# Editing a nanobody against a bacterial YcfA family protein

The target is a small bacterial protein of the YcfA family, and the sequence used may be a single domain of it. The site runs across its strands onto a neighbouring helix and takes in nearby loops. The binder is a nanobody of 113 residues. All structures and outcomes here come from computation, and none has been measured in an assay.

Target sequence: MSEDRFMRGNEFIKKIQKLAKKRGISETVNSSRGKGSHVTLYFGERLTIVRNPKDELKTGTLKAMLSQLGITQNDLNDV

Starting nanobody: QVQLQESGGGLVQAGGSLRLSCAASGNDSVFDLMGWYRQAPGKEREFVAAITDDGRTNYADSVKGRFTISRDNAKNTVYLQMNSLKPEDTAVYYCASDQVDYWGQGTQVTVSS

Predicted structure:
């Protein structure tokens, strides 16, 4: 298992922001009012949720978020 | 605990339509973004569509324009209207919570030519 590199939600957000800038596409982070630390992360026409930005992302969660944004792990690694 | 139950699958001819439903219950803290995934035999599970609790939608390119995701927050239910179905849409369709923390049992959709 590759647990030694658990990315946190806020690290994921930063990487997506960098990727969006690199590709020249729109990106927005919207904080959910009244829903604790949830943020909605927009990436072009795609979106995902980051439940608790300070928490580590489980491998399955990360895979799902990448799929929702239409990007790959390699895309994330390039930033 | 979270329970997700899909329904509405079946056999349909190409060009036809189906409407899937996903009833969600339990801890609603994971229902901000709900979505549909599908898995064809021998393939990886793939993203289909998702919808936020305020109605914003996200679609895979392969279904955009043919499928419509919606939700009824009062019933805590998410729907997938599938139009212009193609044989390549044949798969087990799964409903999933926000971060795919939980999956439903799946409902089979079979599109015959």
């Amino acid at each position: 298992m590759s647990e030694d590199r658990f990315m946190r939600g806020n690290e994921f957000i930063k990487k997506i922001q960098k990727l969006a800038k690199k590709r020249g596409i729109s990106e927005t982070v919207n904080s959910s009012r009244g829903k604790g630390s949830h943020v909605t992360l927009y990436f072009g026409e795609r979106l995902t949720i980051v439940r608790n930005p300070k928490d580590e992302l489980k491998t399955g969660t990360l895979k799902a978020m990448l799929s929702q944004l239409g990007i790959t792990q390699n895309d994330l690694n390039d930033v | 605990q979270v329970q997700l139950q899909e329904s509405g699958g079946g056999l349909v001819q190409a060009g036809g339509s189906l409407r899937l439903s996903c009833a969600a219950s339990g801890n609603d803290s994971v229902f901000d973004l709900m979505g549909w995934y599908r898995q064809a035999p021998g393939k990886e599970r793939e993203f289909v569509a998702a919808i936020t609790d305020d109605g914003r939608t996200n679609y895979a390119d392969s279904v955009k324009g043919r499928f419509t995701i919606s939700r009824d927050n009062a019933k805590n239910t998410v729907y997938l209207q599938m139009n212009s179905l193609k044989p390549e849409d044949t798969a087990v369709y799964y409903c999933a919570s926000d971060q795919v923390d939980y999956w439903g049992q799946g409902t089979q959709v079979t599109v015959s030519s």

Numbering is sequential along each chain and follows no antibody scheme. The target's strands present H38, Y42, R46, L47, T48, I49 and R51; its helix presents T61, A64, M65, S67 and Q68; and its loops add K35 and E45. At the start, the nanobody's CDR1 lies by the target's K35, H38 and I49, CDR2 runs along R46 and L47, and CDR3 reaches from R51 to the helix. Each trial edits the parent sequence, meaning the best design so far, and is compared with it.

## Trial 1: S29T and L33A

Introducing S29T and L33A into CDR1 lowers predicted binding. In the parent, L33 rests against the target's L47, T48 and I49, while S29 only grazes its H38. The variant cannot be placed reliably, so its contacts are unknown. Shrinking leucine to alanine plausibly empties a hydrophobic contact, but neither edit is tested alone. Both are dropped.

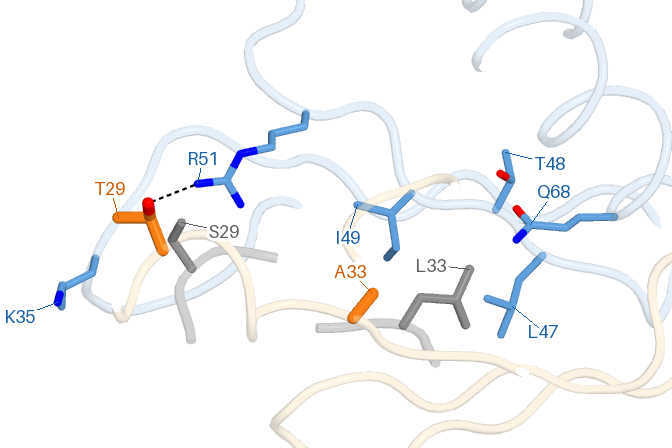
L33A and S29T near the target's L47, T48, I49 and R51, with old side chains gray, new ones orange and target residues blue. Throughout, dashed lines are the polar contacts of just the one model drawn; a bond that most other predictions lack is treated as absent in the text.

## Trial 2: Y59E and D98W

What Y59E and D98W do, basically, is reduce modelled binding. Y59 in CDR2 hydrogen-bonds through its backbone to the target's R46, and D98 in CDR3 forms a salt bridge with the target's R51. Again no trustworthy arrangement emerges. Tryptophan's bulk or the lost tyrosine ring could be responsible, and the parent stays.

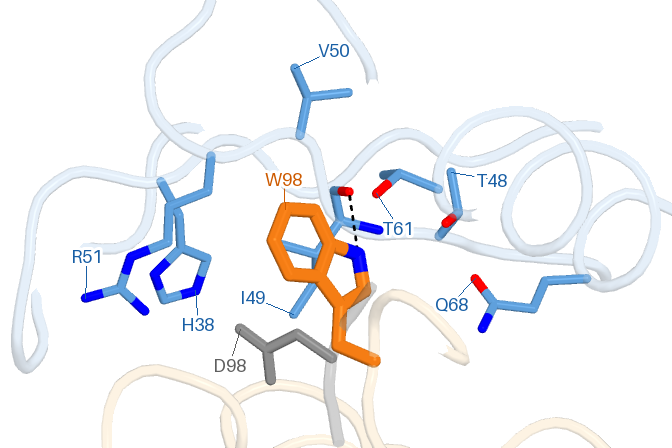
D98W beside the target's H38, I49, R51 and Q68.

## Trial 3: S29E and N58A

Relative to the parent sequence, S29E with N58A weakens the predicted association. E29 gains a salt bridge to the target's R51, but V30 loses its contact there, and D32 and D53 lose their bridges to the target's K35. In CDR2, N58 lies against the target's R46 and hydrogen-bonds to the backbone of L47 and Q68, whereas alanine merely brushes E45 and L47. The new charge pair seems not to cover these losses, and neither edit is kept.

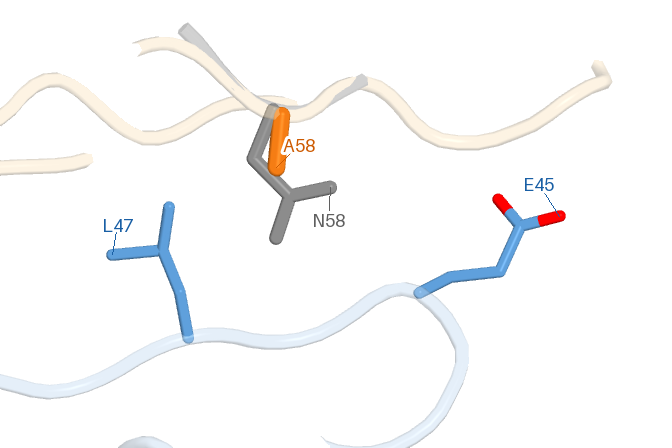
N58A near the target's E45 and L47, with the old binder laid onto the new pose.

## Trial 4: S29W and N58R

Introducing S29W and N58R lowers computed binding sharply. Both side chains grow considerably, and the complex becomes too uncertain to read. Arginine at 58 would put a long, positive side chain beside the target's R46, so crowding and repulsion are reasonable guesses, though the tryptophan may contribute. The pair is discarded.

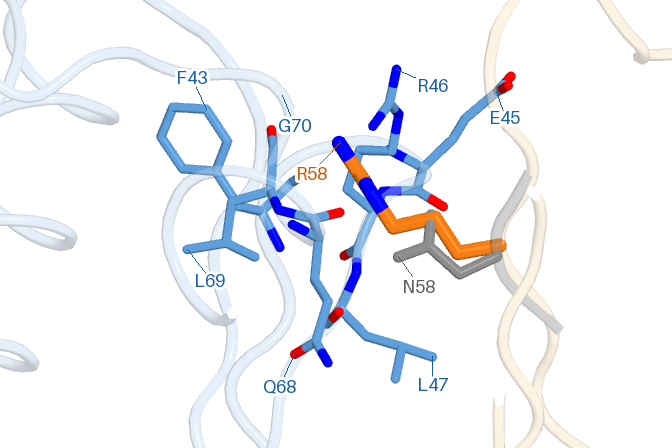
N58R near the target's R46, L47 and Q68, with the variant laid onto the earlier design's pose.

## Trial 5: D53Y and D101E

Together, D53Y and D101E leave predicted binding about as it was. In CDR2, Y53 leans on the target's K35 in place of the aspartate's salt bridge. D32 also loses its bridge to that lysine, while D28 picks one up. In CDR3, E101 just reaches the target's R51, where D101 has no steady partner. The target's K35 appears able to change partners at little cost. The parent stays.

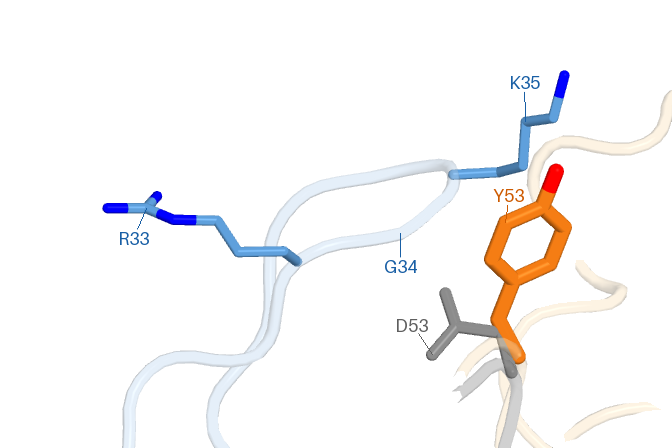
D53Y beside the target's R33, G34 and K35.

## Trial 6: D98Q

Relative to the parent sequence, D98Q hardly alters the modelled association. Glutamine still lies against the target's R51, without the salt bridge. Its neighbour Q99 gains contacts with the target's T48, I49 and Q68, while CDR1 gives up some of its own. The charge at 98 looks dispensable, perhaps because these shifts compensate. The edit is not adopted.

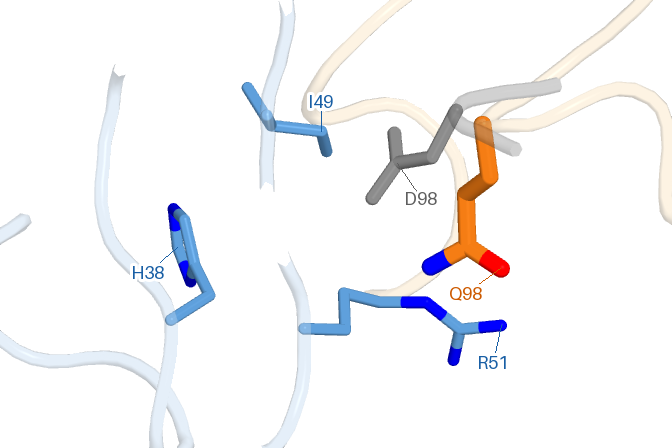
D98Q with the target's H38, I49 and R51.

## Trial 7: D32F and T57S

Introducing D32F and T57S raises predicted binding. F32 in CDR1 gives up the aspartate's salt bridge to the target's K35 and hydrogen bond to H38, but keeps its ring against that histidine. V30 leaves the target's R51. In CDR2, serine at 57 skims the target's E45 and L47, as threonine does. Aromatic contact with histidine is a plausible benefit, but the edits arrive together and neither can claim the gain. Both enter the parent sequence.

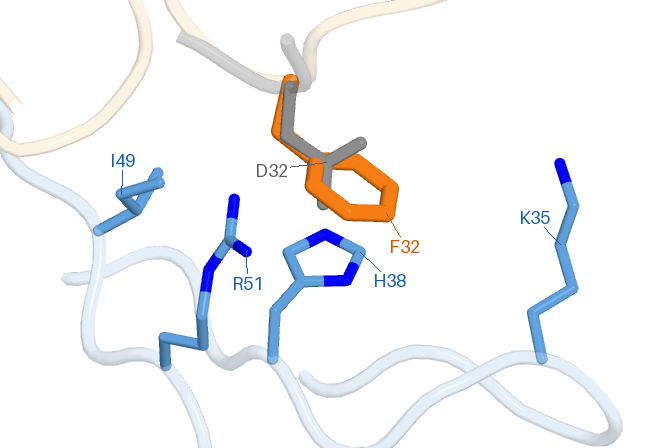
D32F among the target's K35, H38, I49 and R51.

## Trial 8: N58S

What N58S does, basically, is boost computed binding. Serine stays against the target's R46 and L47, although asparagine's hydrogen bonds to the backbone of L47 and Q68 are not seen in this model. The contacts alone do not explain the gain; a smaller polar residue may let CDR2 settle more comfortably along the strand. S58 is carried forward.

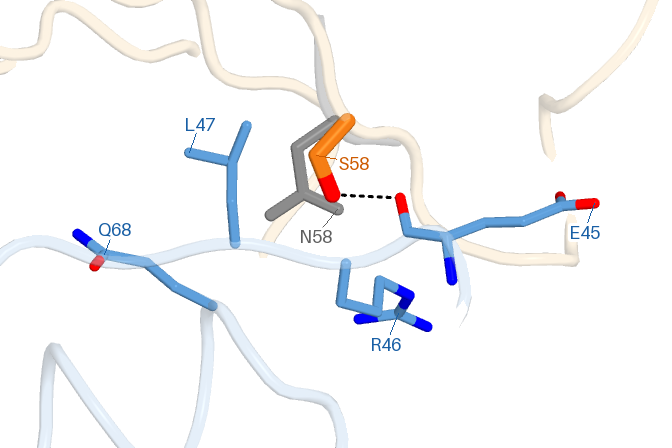
N58S beside the target's E45, R46, L47 and Q68.

## Trial 9: S58G

Relative to the parent sequence, S58G weakens the predicted association. Where serine rests on the target's R46 and L47, glycine makes only glancing contact with E45 and L47. Farther off, Q99 loses its hydrogen bond to the target's T48. Removing the side chain probably costs both surface contact and backbone rigidity, and serine stays.

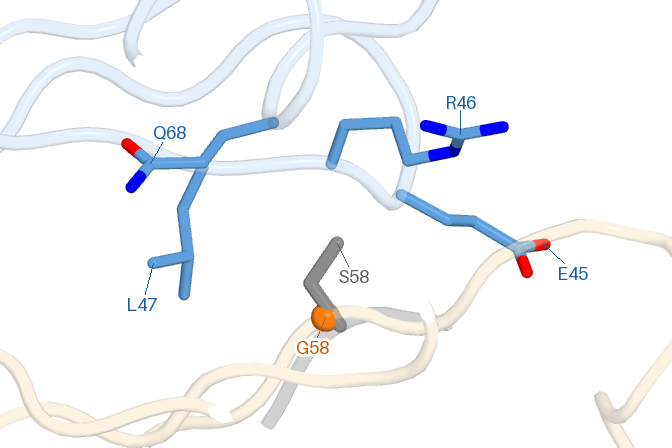
S58G near the target's E45, R46, L47 and Q68.

## Trial 10: F32L and Y59W

Introducing F32L and Y59W lowers modelled binding. In this parent, F32 lies against the target's K35 and H38; leucine keeps H38 and trades K35 for I49. W59 retains the backbone hydrogen bond to the target's R46. These modest changes do not show whether the missing ring at 32 or the larger one at 59 is responsible. Neither is kept.

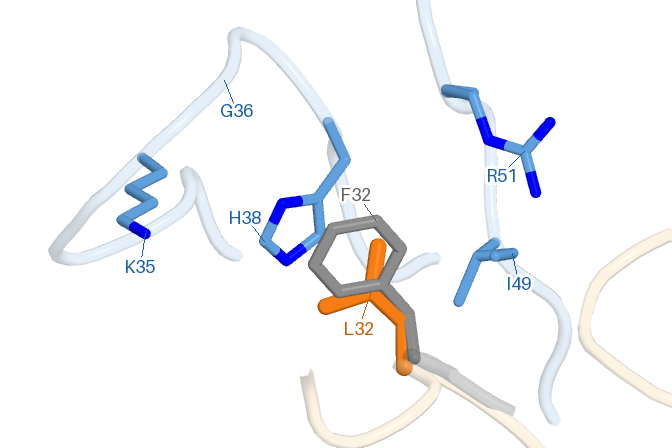
F32L among the target's K35, H38, I49 and R51.

## Trial 11: S58A

The effect of S58A is to reduce predicted binding. Alanine touches the target's R46 and L47 just as serine does, yet Q99 again loses its hydrogen bond to the target's T48. Since the two side chains differ only by a hydroxyl, small size is evidently not enough, and that polar group may help position the binder. The parent keeps serine.

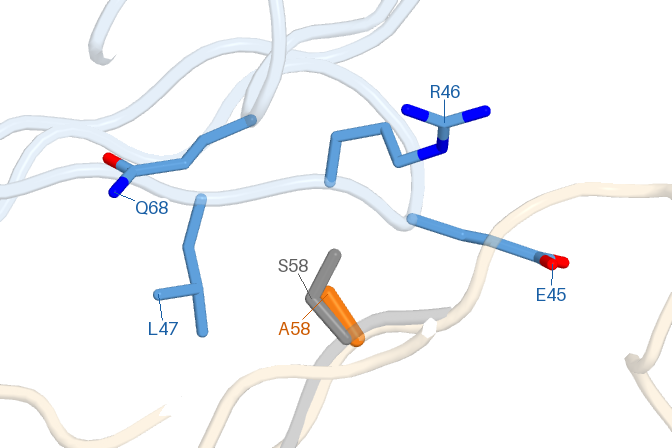
S58A beside the target's E45, R46, L47 and Q68.

## Trial 12: R56L and S58N

Relative to the parent sequence, R56L with S58N greatly weakens the computed association. L56 in CDR2 still meets the target's Y42, and N58 recovers its hydrogen bonds to the backbone of the target's L47 and Q68. However, D98 loses its contacts with the target's I49 and Q68. The reversion undoes an earlier gain, and leucine lacks the positive charge that can favor an aromatic face, but their shares cannot be separated. Both are dropped.

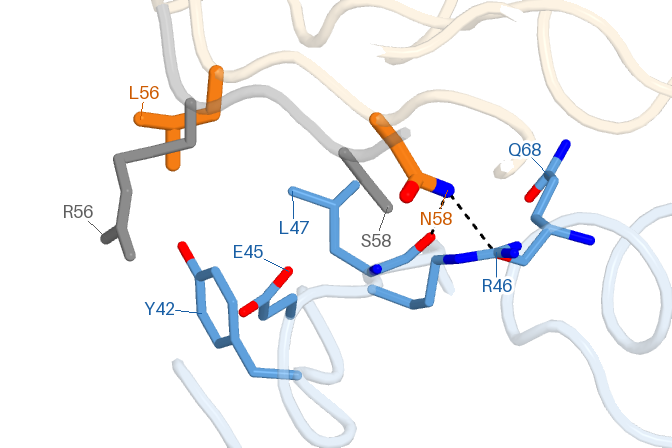
S58N and R56L near the target's Y42, R46, L47 and Q68.

## Trial 13: F32D

Introducing F32D leaves predicted binding essentially intact. The restored aspartate gives up the ring's contacts with the target's K35 and H38 and forms a salt bridge with its R51, while D101 loses its own bridge to that arginine. Position 32 thus seems to have more than one workable solution, which cautions against crediting phenylalanine alone for trial 7. F32 remains in the parent.

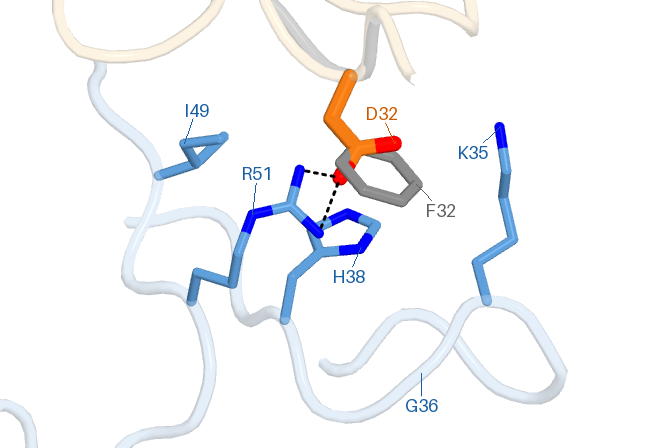
F32D with the target's K35, H38, I49 and R51.

## Trial 14: R56K

What R56K does, basically, is leave modelled binding as it was. Lysine lies against the target's Y42 much as arginine does. A long, positive side chain of either kind appears to suit this aromatic neighbour. With nothing gained, R56 stays.

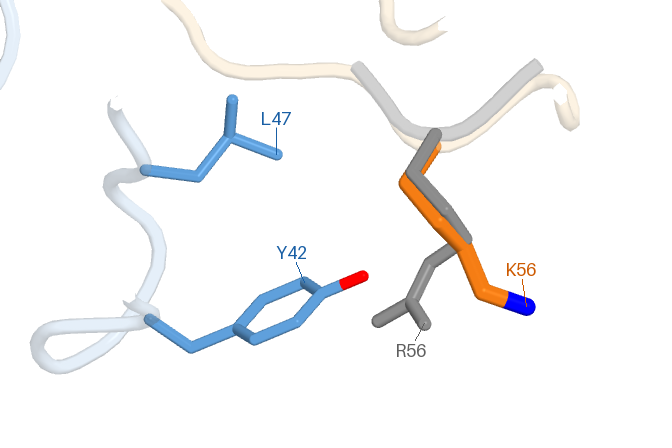
R56K beside the target's Y42 and L47.

## Trial 15: Q99H

Relative to the parent sequence, Q99H strengthens the predicted association. This CDR3 position sits between the target's strand and helix. Histidine keeps the hydrogen bond to the backbone of the target's I49 and the close contact with I49, T61 and M65, while shedding glutamine's bonds to T48 and Q68. In CDR1, F32 now reaches the target's I49 and R51, and L33 regains L47. The flat, rigid ring may fit this pocket better and seat CDR1 more closely. H99 is carried forward.

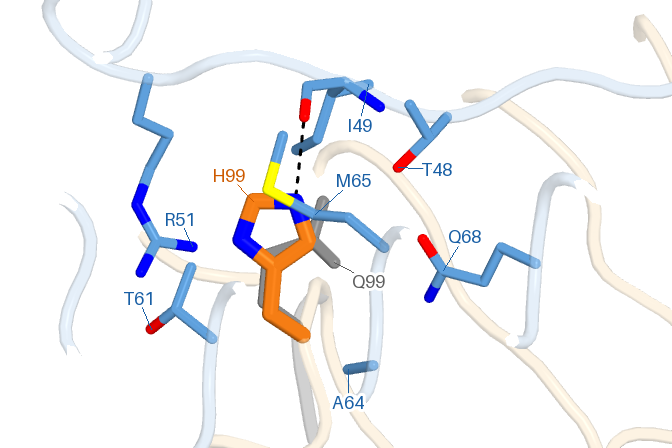
Q99H among the target's T48, I49, T61, M65 and Q68.

## Trial 16: D28I and D98N

Introducing D28I and D98N leaves computed binding about level. Position 28 in CDR1 has no lasting contact with the target as either residue. N98 loses the target's R51, salt bridge included, but still touches I49 and hydrogen-bonds through its backbone to Q68. Those retained contacts need no charge, which may explain the tolerance. The parent stays.

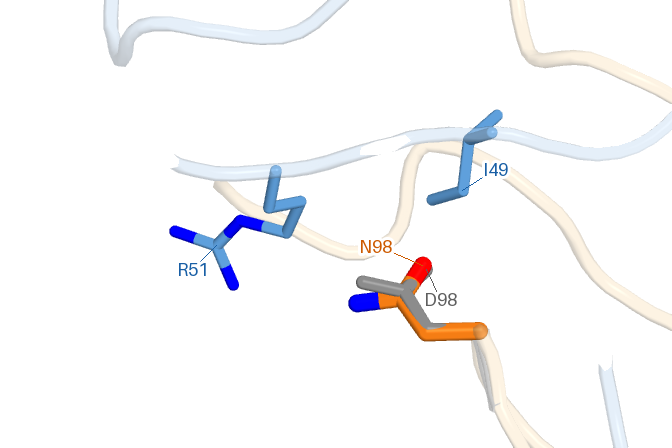
D98N, made together with D28I, near the target's I49 and R51.

## Trial 17: D98N

On its own, D98N leaves predicted binding much as it was. Asparagine again keeps the target's I49 and Q68 and releases R51, and here L33 slips off the target's L47 and T48. Together with D98Q, this suggests that a neutral amide serves about as well as the acid. D98 is retained.

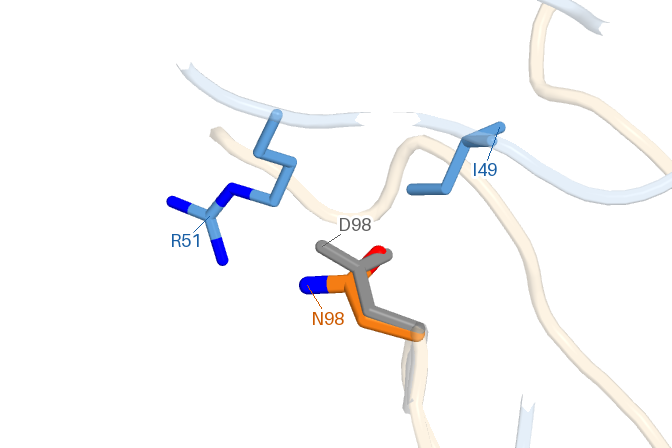
D98N beside the target's I49 and R51.

## Trial 18: D101M

Relative to the parent sequence, D101M weakens the modelled association. D101 forms a salt bridge with the target's R51 in this parent, whereas methionine finds no stable partner. A new hydrogen bond from the backbone of S29 to that arginine apparently does not compensate. The acid at 101 seems to matter more here than the one at 98, and it stays.

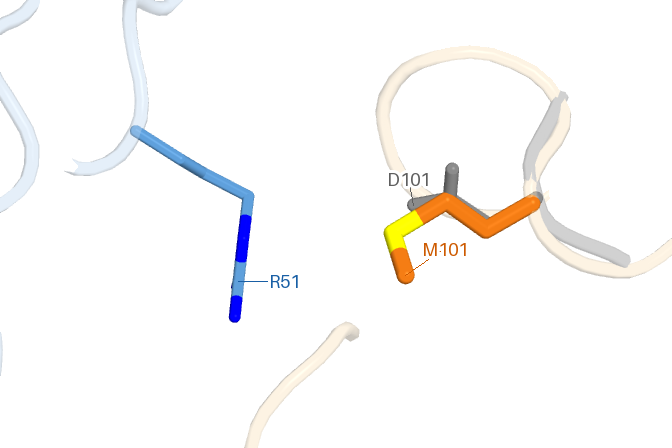
D101M near the target's R51.

## What this target wants from a binder

The best design comes from trial 15. It carries D32F, T57S, N58S and Q99H, and is predicted to bind far better than the start, with a confidently modelled interface.

Final nanobody: QVQLQESGGGLVQAGGSLRLSCAASGNDSVFFLMGWYRQAPGKEREFVAAITDDGRSSYADSVKGRFTISRDNAKNTVYLQMNSLKPEDTAVYYCASDHVDYWGQGTQVTVSS

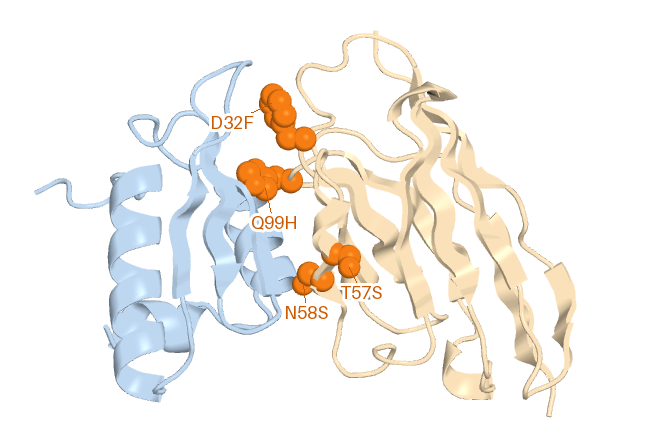
The whole final complex, with the target pale blue, the binder pale orange and side chains that differ from the start as orange spheres.

The predictions favor a small hydroxyl side chain at binder position 58, against the target's R46 and L47. Serine outperforms asparagine, alanine and glycine, and in the final model it hydrogen-bonds to the L47 backbone. At 99 they favor histidine over glutamine, nestled among the target's I49, T61 and M65, and at 101 an acid facing the target's R51.

Around these, the binder's L33 covers the target's L47, T48 and I49, and Y59 holds its R46 through the backbone. The framework contributes too: Y37 and F47 meet the target's helix at Q68, while D61 and K64 pair with the target's R46 and E45. None of these binder residues is tested alone. There is more freedom at 32 (phenylalanine or aspartate), 56 (arginine or lysine) and 98 (aspartate or an amide).

The predictions argue against removing the hydroxyl at 58 or swapping the acid at 101 for methionine. More tentatively, since these come only from paired edits, they discourage shrinking L33, replacing Y59, and placing arginine at 58, leucine at 56 or tryptophan at 29 or 98. Extra hydrogen bonds are an unreliable guide here, because both single edits that improve predicted binding give some up.